Side-chain swaps in an antibody Fv against Massilia TonB

This site on the energy transducer TonB from Massilia poses a problem of mixed chemistry. Arginines and an aspartate lie among tyrosines and small hydrophobic residues, across strands and a helix. A binder has to cover the nonpolar surface while giving partners to the polar groups it takes out of water.

Target sequence: MRSLLLSTALILPALASAEVPYFPRFARQALDAEVLSWELCPKPEYPRSSARNEEEGSVTLHFTVGADGRLLATRVASSSGYRALDAAAYSALSQCRFRPASIDGDPVQMTMYVQYIWSLE

Starting Fv: VH: QVQLVQSGAEVKKPGASVKVSCKASGYTLTNNFFEWVRQAPRQGLEWMGEIDLIMGYIRLNQKFKDRVTMTRDTSTSTVYMELSSLRSEDTAVYYCARPFFHNGFAYWGQGTLVTVSS VL: DIVMTQTPLSLSVTPGQPASISCRSSQSLVEIAGFTFLYWYLHKPGQPPQLLIYEVSKRHSGVPDRFSGSGSGTDFTLKISRVEAEDVGVYYCMQSDLHTATFGGGTKVEIK

Co-folded model of the target and the binder:
């Protein structure tokens, strides 16, 4: 049986009596790492052989983003099924700029997943 | 600091299965991937595959595709590798490892000896 | 699949002398985003393998500078400028593409 925690009350200077929701320590993560701007990121180019052979699919990349926003590592987490598509996304998206994750306003090293969809439309 | 603790040594008969566990410790884990590598007697290291602890993505060495199952338990930070239809040539030390910077395997478990004998 | 061939199979070295280990891939290792995914490991008896070199030539944290890696295409080399007693073990190269990883057959290094 699960109990619903319902506590949201903030009383202006008598704040000492307001109900304050309790969150698990792991639930207080505020912001994930993310690509800073897709418009400033190199666009993956459709590999010519892949376009000719009508290869399509989704690749998921796993990024480790440092507290300073640097990309520390990139891996293919889930393949599109085509090495050329995976390599093209890997190469381009590894050059993007990232905003680091933060916990309570402090930047932290964290990982993130980015899905890139290869479509000929 | 990252520590990888594997399950203990096992002795199996041909045709059986073995399931090796690898538990990661350290709440500052920032890498989700676990690698499985084995070494048979008088042989080199052999990569078996990889599992993503969080998302469950799996990559396998094709040599093992039909016989290896990889699973995970995110609540305990533990991954499992199960090898079925065991043969005597599957006698080996089985390692779990975790990648560092662009797929280098920097963190290794202590190894699990699996002996397959009649 | 890419096959990684190491030579020599074993090496007997006088302490303080250099050692050189060759690793050759069956096909050119693809450079992706400026990286060639070629690694070197040392496996000492009774211990798990340890990472020495990543991305052809970069030393992993704590690895002495007497270890150096080099190479490109199909040919890669690990050099130990002055072999010490603690360097005894089996050395492996490994390639990783975006899908798989493959180890070389190993090179045993011993002290004379």
């Amino acid at each position: 049986m699960r109990s619903l925690l319902l506590s949201t009350a903030l009383i202006l200077p008598a704040l000492a009596s307001a109900e304050v929701p309790y969150f698990p320590r792991f639930a207080r993560q505020a912001l994930d790492a993310e690509v800073l701007s897709w418009e400033l990121c190199p666009k993956p180019e459709y590999p010519r052989s892949s376009a000719r052979n009508e290869e399509e699919g989704s690749v998921t990349l796993h990024f480790t983003v440092g507290a300073d926003g640097r990309l520390l590592a990139t891996r293919v987490a889930s393949s599109s099924g085509y090495r050329a598509l995976d390599a093209a996304a890997y190469s381009a998206l590894s050059q993007c700029r990232f905003r680091p994750a933060s916990i309570d306003g402090d930047p932290v090293q964290m990982t993130m997943y980015v899905q890139y969809i290869w479509s000929l439309e | 600091q990252v520590q990888l603790v594997q399950s203990g040594a096992e002795v199996k008969k041909p045709g059986a299965s073995v399931k090796v566990s690898c538990k990661a410790s350290g709440y500052t884990l920032t890498n989700n991937f676990f690698e499985w590598v084995r070494q048979a007697p008088r042989q080199g290291l052999e990569w078996m595959g990889e599992i993503d602890l969080i998302m469950g993505y799996i990559r396998l060495n094709q040599k093992f595709k039909d016989r290896v199952t990889m699973t995970r338990d995110t609540s305990t930070s533990t991954v499992y590798m199960e090898l079925s239809s065991l043969r005597s040539e599957d006698t080996a030390v089985y390692y779990c490892a975790r990648p560092f910077f662009h797929n280098g395997f920097a963190y290794w478990g202590q190894g699990t000896l699996v002996t397959v004998s009649s | 699949d890419i096959v990684m061939t190491q030579t020599p199979l074993s090496l007997s070295v006088t302490p303080g002398q250099p050692a050189s280990i060759s690793c050759r891939s069956s096909q050119s290792l693809v450079e992706i985003a400026g990286f060639t995914f070629l690694y070197w490991y040392l496996h000492k008896p009774g211990q798990p393998p340890q990472l020495l070199i990543y991305e052809v030539s970069k030393r992993h944290s704590g690895v002495p500078d007497r270890f150096s890696g080099s190479g490109s295409g199909t040919d890669f080399t690990l050099k130990i400028s002055r072999v010490e007693a603690e360097d005894v073990g089996v050395y492996y190269c490994m390639q990783s593409d975006l899908h798989t990883a493959t180890f070389g057959g190993g090179t045993k290094v011993e002290i004379k």

Antibody residues are labelled heavy or light and numbered sequentially along each chain, without an antibody numbering scheme. All structures and changes in binding here are computed, and none is measured. Each design is made from and compared with the baseline, the best design up to that point.

1. The swap is heavy Phe33 to Thr, in CDR-H1, where the ring lies against target His62, Arg75 and Ala77. With Thr, the binder likely ranks below the baseline. The variant cannot be placed reliably, so its contacts are unknown. A short, branched side chain probably cannot cover the surface that the ring spans.

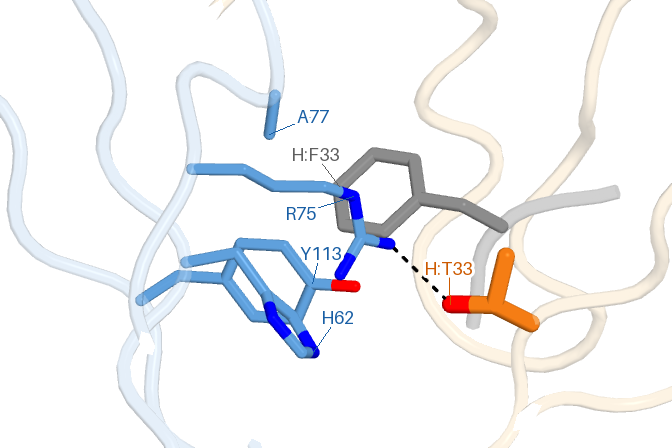
Heavy Phe33 to Thr near target His62, Arg75, Ala77 and Tyr113, with the old side chain gray, the new one orange and target residues blue. In every panel, a dashed line is a polar contact in that particular model; the description keeps to bonds found in a majority of the models.

2. Heavy Glu35 to Arg replaces a CDR-H1 residue that forms a salt bridge with target Arg75. Per the model, binding moves downward from the baseline. No dependable structure emerges, but the likely cost is that an attraction to the target arginine becomes a repulsion.

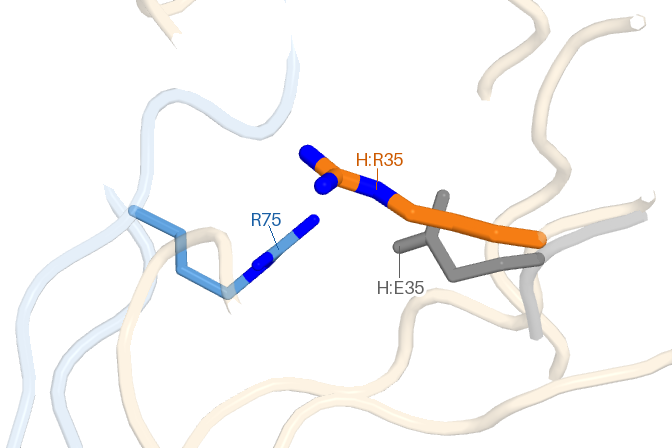
Heavy Glu35 to Arg beside target Arg75, with the variant laid onto the earlier pose.

3. Heavy Asn32 to Asp alters a CDR-H1 amide that hydrogen-bonds to target His62 and Tyr113. If this swap were made, binding would probably be compromised. The new contacts are uncertain. Asp has nearly the shape of Asn, which suggests that the trouble is the added charge or the loss of a hydrogen-bond donor.

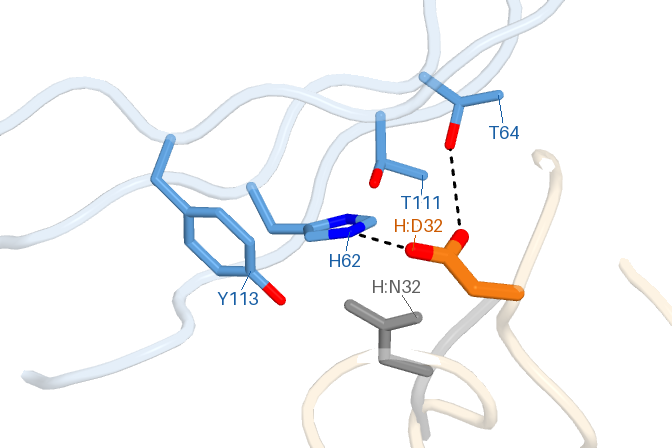
Heavy Asn32 to Asp with target His62, Thr64, Thr111 and Tyr113.

4. This design takes heavy Asp52 to Ile in CDR-H2. The aspartate rests against target Tyr113 and hydrogen-bonds to it. With Ile, the binder likely falls behind the baseline. Its pose is unresolved, though a hydrocarbon side chain cannot keep that bond, and nonpolar contact apparently does not make up for it.

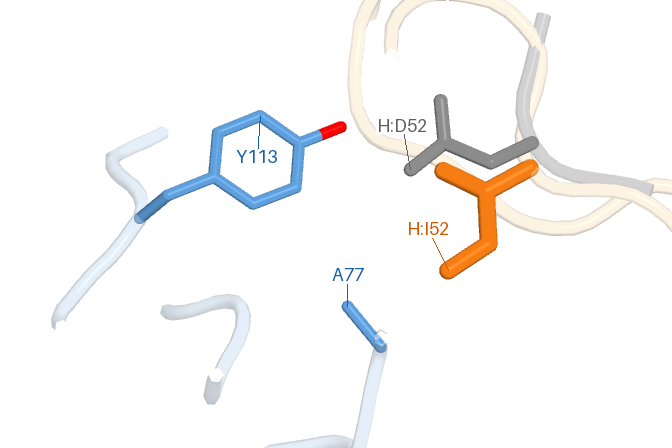
Heavy Asp52 to Ile near target Ala77 and Tyr113, overlaid on the earlier pose.

5. Two swaps come together: heavy Asp52 to Met in CDR-H2 and heavy Asn103 to Ser in CDR-H3. The old residues touch and hydrogen-bond to target Tyr113 and Arg75, respectively. Modelled binding drops relative to the baseline, and there is no trustworthy pose to inspect. Met is a poor substitute for a carboxylate as an acceptor, and Ser may be too short to reach the arginine, but the loss cannot be assigned to either swap alone.

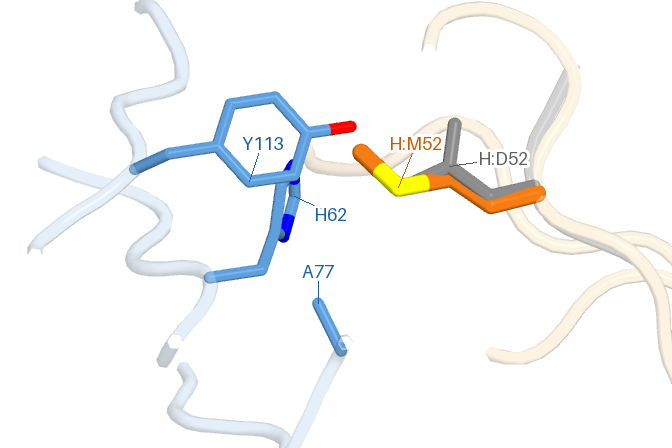
Heavy Asp52 to Met near target His62, Ala77 and Tyr113, overlaid on the earlier pose.

6. Light Leu98 to Asp changes a CDR-L3 residue nestled among target Val76, Asp86, Ala87 and Tyr90. The swap would probably weaken binding. The model does not settle on an arrangement, but a carboxylate here would plausibly give up hydrophobic contact and bring negative charge close to target Asp86.

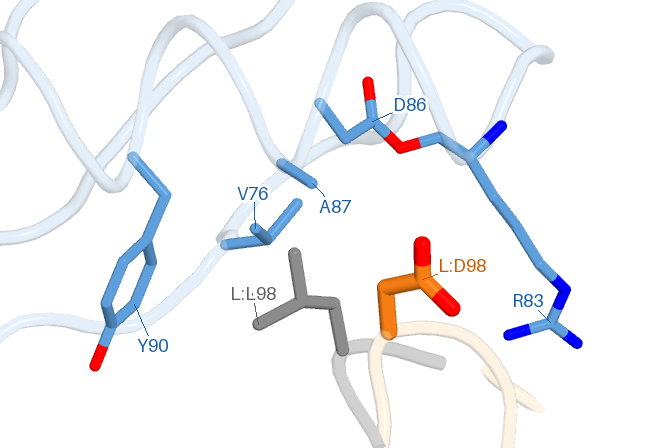
Light Leu98 to Asp among target Val76, Arg83, Asp86, Ala87 and Tyr90, shown in the earlier pose.

7. Heavy Tyr57 to Thr replaces a CDR-H2 ring that contacts target Thr60, Ala77, Ser78 and Tyr113. With Thr, the design likely ranks beneath the baseline. Its contacts cannot be read with confidence. Thr still has a hydroxyl, so the ring's reach and breadth across the strands are probably what is missed.

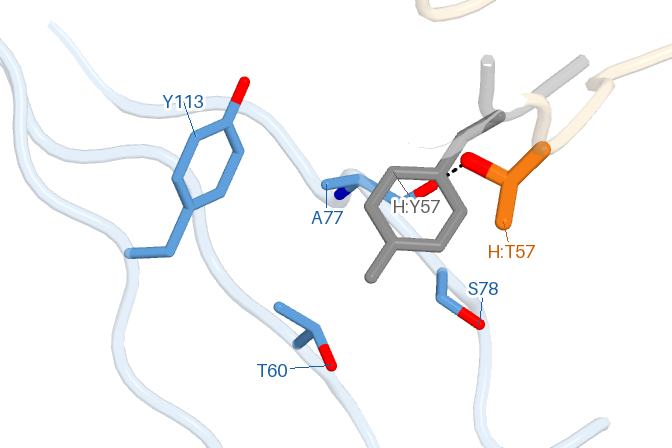
Heavy Tyr57 to Thr with target Thr60, Ala77, Ser78 and Tyr113.

8. Heavy Asn103 to Gly removes the CDR-H3 side chain that leans on target Arg75 and hydrogen-bonds to it. Per the model, binding declines, and the variant's placement is unclear. Both the missing amide and a looser loop could contribute. This single swap supports keeping Asn more directly than design 5 does.

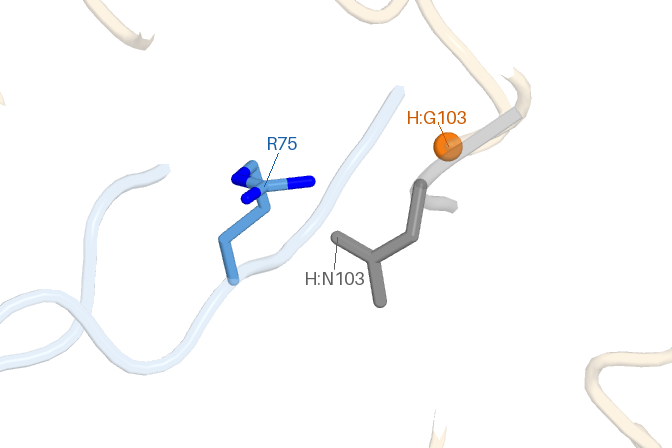
Heavy Asn103 to Gly beside target Arg75, shown in the earlier pose.

9. Light Phe35 to Ile changes a CDR-L1 residue with no consistent target contact. If this swap were made, binding would probably improve, and the design becomes the baseline. The new Ile only grazes target Tyr90, while nearby light Ile32 gains contact with target Ala87. The benefit may be indirect, with the smaller side chain letting the loop settle against the helix.

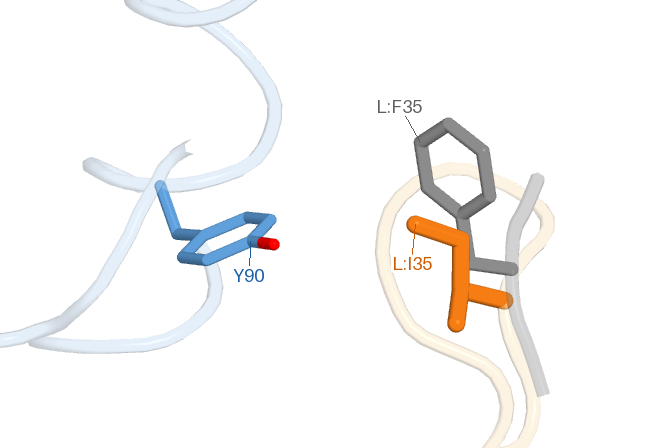
Light Phe35 to Ile near target Tyr90.

10. Light Asp97 to Gly removes a CDR-L3 carboxylate that forms a salt bridge with target Arg83. With Gly, the binder likely ranks far below the baseline. No reliable pose is available. Losing the charge pair is the simplest explanation, though added backbone freedom may also unsettle the neighbouring light Leu98 and His99.

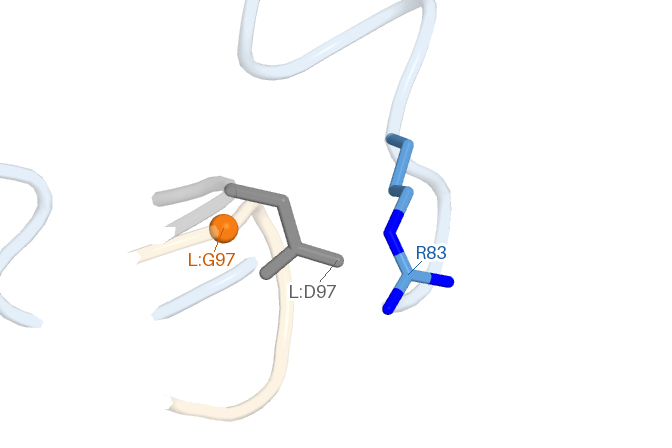
Light Asp97 to Gly beside target Arg83, overlaid on the earlier pose.

11. Heavy Glu35 to Lys replaces the CDR-H1 salt-bridge partner of target Arg75. Computed binding moves sharply downward from the baseline, and the new contacts are undetermined. Lys and Arg differ in shape but share a positive charge, so this result and design 2 together point to charge reversal as the cause.

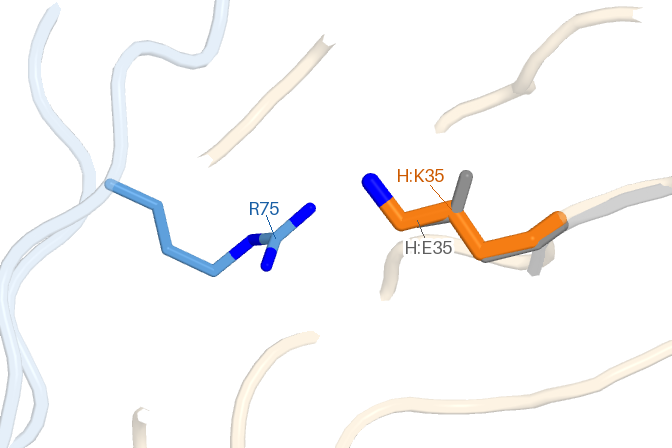
Heavy Glu35 to Lys beside target Arg75, overlaid on the earlier pose.

12. Light His99 to Tyr alters a CDR-L3 residue that, in the baseline, hydrogen-bonds to target Ser79 and Asp86 and lies against Arg83. The swap would probably strengthen binding, and it joins light Ile35 in the baseline. Tyr keeps a hydrogen bond to target Asp86 and packs against all three residues. That broader contact may outweigh the losses: the hydrogen bond to target Ser79 disappears, as do the contacts of heavy Tyr57 with target Thr60 and Tyr113.

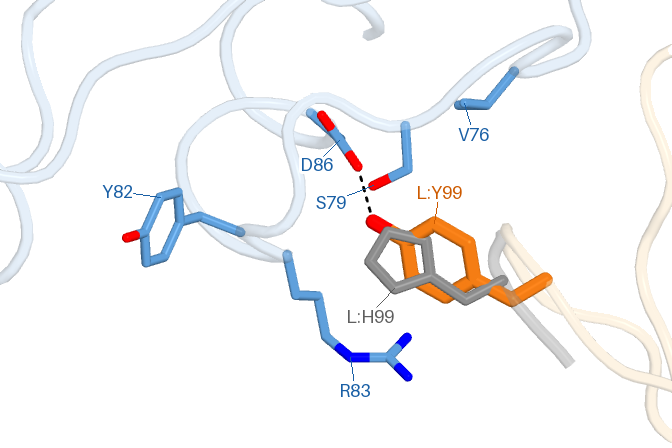
Light His99 to Tyr with target Val76, Ser79, Tyr82, Arg83 and Asp86.

13. This design pairs heavy Thr28 to Ile in CDR-H1 with heavy Ile54 to Val in CDR-H2. The threonine has no lasting target contact, and heavy Ile54 only brushes target Tyr113. With both swaps, the binder likely ranks above the baseline, and both are carried forward. Heavy Ile28 still makes no persistent contact, and heavy Val54 remains marginal. Elsewhere, heavy Pro99 regains contact with target Arg75, and the backbone of heavy His102 gains a hydrogen bond to that arginine. A small shift in seating is possible, but the swapped residues' own contacts do not explain the gain, and neither can take sole credit.

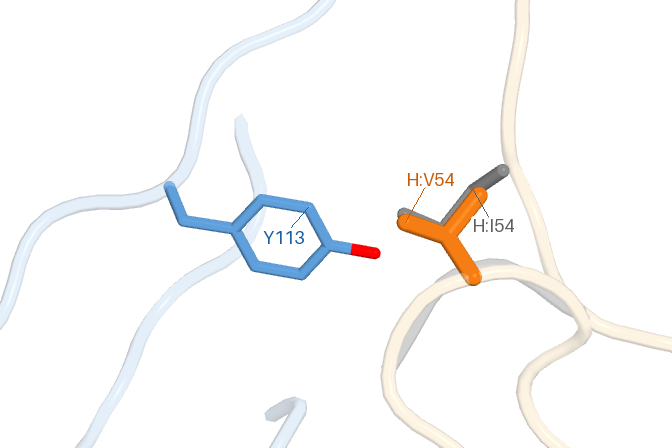
Heavy Ile54 to Val near target Tyr113, with the old binder laid onto the new pose.

14. Heavy His102 to Ile changes a CDR-H3 residue that sits against target Ala73 and hydrogen-bonds to target Tyr90 and the backbone of Thr74. Its own backbone bonds to target Arg75. Per the model, binding falls steeply from the baseline. The variant has no well-defined pose. Ile lacks the ring nitrogens of His, so it probably breaks a polar link between the target's strand and helix.

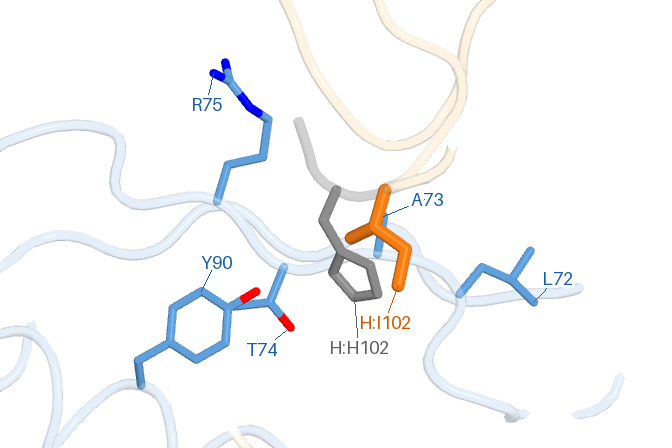
Heavy His102 to Ile among target Leu72, Ala73, Thr74, Arg75 and Tyr90, shown in the earlier pose.

The best overall is design 13, which carries light Phe35 to Ile, light His99 to Tyr, heavy Thr28 to Ile and heavy Ile54 to Val. It is predicted to rank far above the starting Fv as a binder, and its interface is modelled with moderate confidence.

Final Fv: VH: QVQLVQSGAEVKKPGASVKVSCKASGYILTNNFFEWVRQAPRQGLEWMGEIDLVMGYIRLNQKFKDRVTMTRDTSTSTVYMELSSLRSEDTAVYYCARPFFHNGFAYWGQGTLVTVSS VL: DIVMTQTPLSLSVTPGQPASISCRSSQSLVEIAGITFLYWYLHKPGQPPQLLIYEVSKRHSGVPDRFSGSGSGTDFTLKISRVEAEDVGVYYCMQSDLYTATFGGGTKVEIK

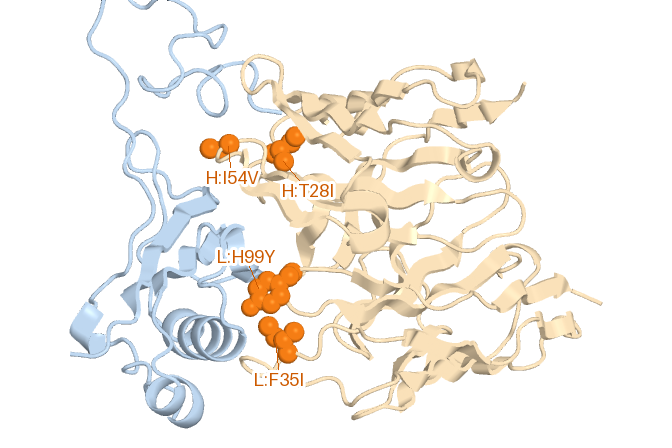
The whole final complex, with the target pale blue, the binder pale orange and side chains that differ from the start as orange spheres.

The predictions favor a binder that gives both target arginines acidic partners: heavy Glu35 and Glu50 for Arg75, and light Asp97 for Arg83. Heavy Glu50 is never varied, so its role rests on the modelled structure alone. Around target Arg75, they also favor an aromatic ring at heavy 33, an amide at heavy 103 and the hydrogen-bonding ring of heavy His102. Target Tyr113 is best served by the polar groups of heavy Asn32 and Asp52, with heavy Tyr57 covering the nearby strand surface.

Along the helix, the model prefers hydrophobic light Leu98 against target Val76 and Tyr90, and light Tyr99, which combines packing with a hydrogen bond to target Asp86. At the rim it prefers light Ile35 and, as a pair, heavy Ile28 and Val54. The changes to avoid, on these predictions, are positive charge at heavy 35, new negative charge at heavy 32 or light 98, Thr in place of the rings at heavy 33 and 57, and Gly or nonpolar side chains in place of the salt-bridge and hydrogen-bond partners.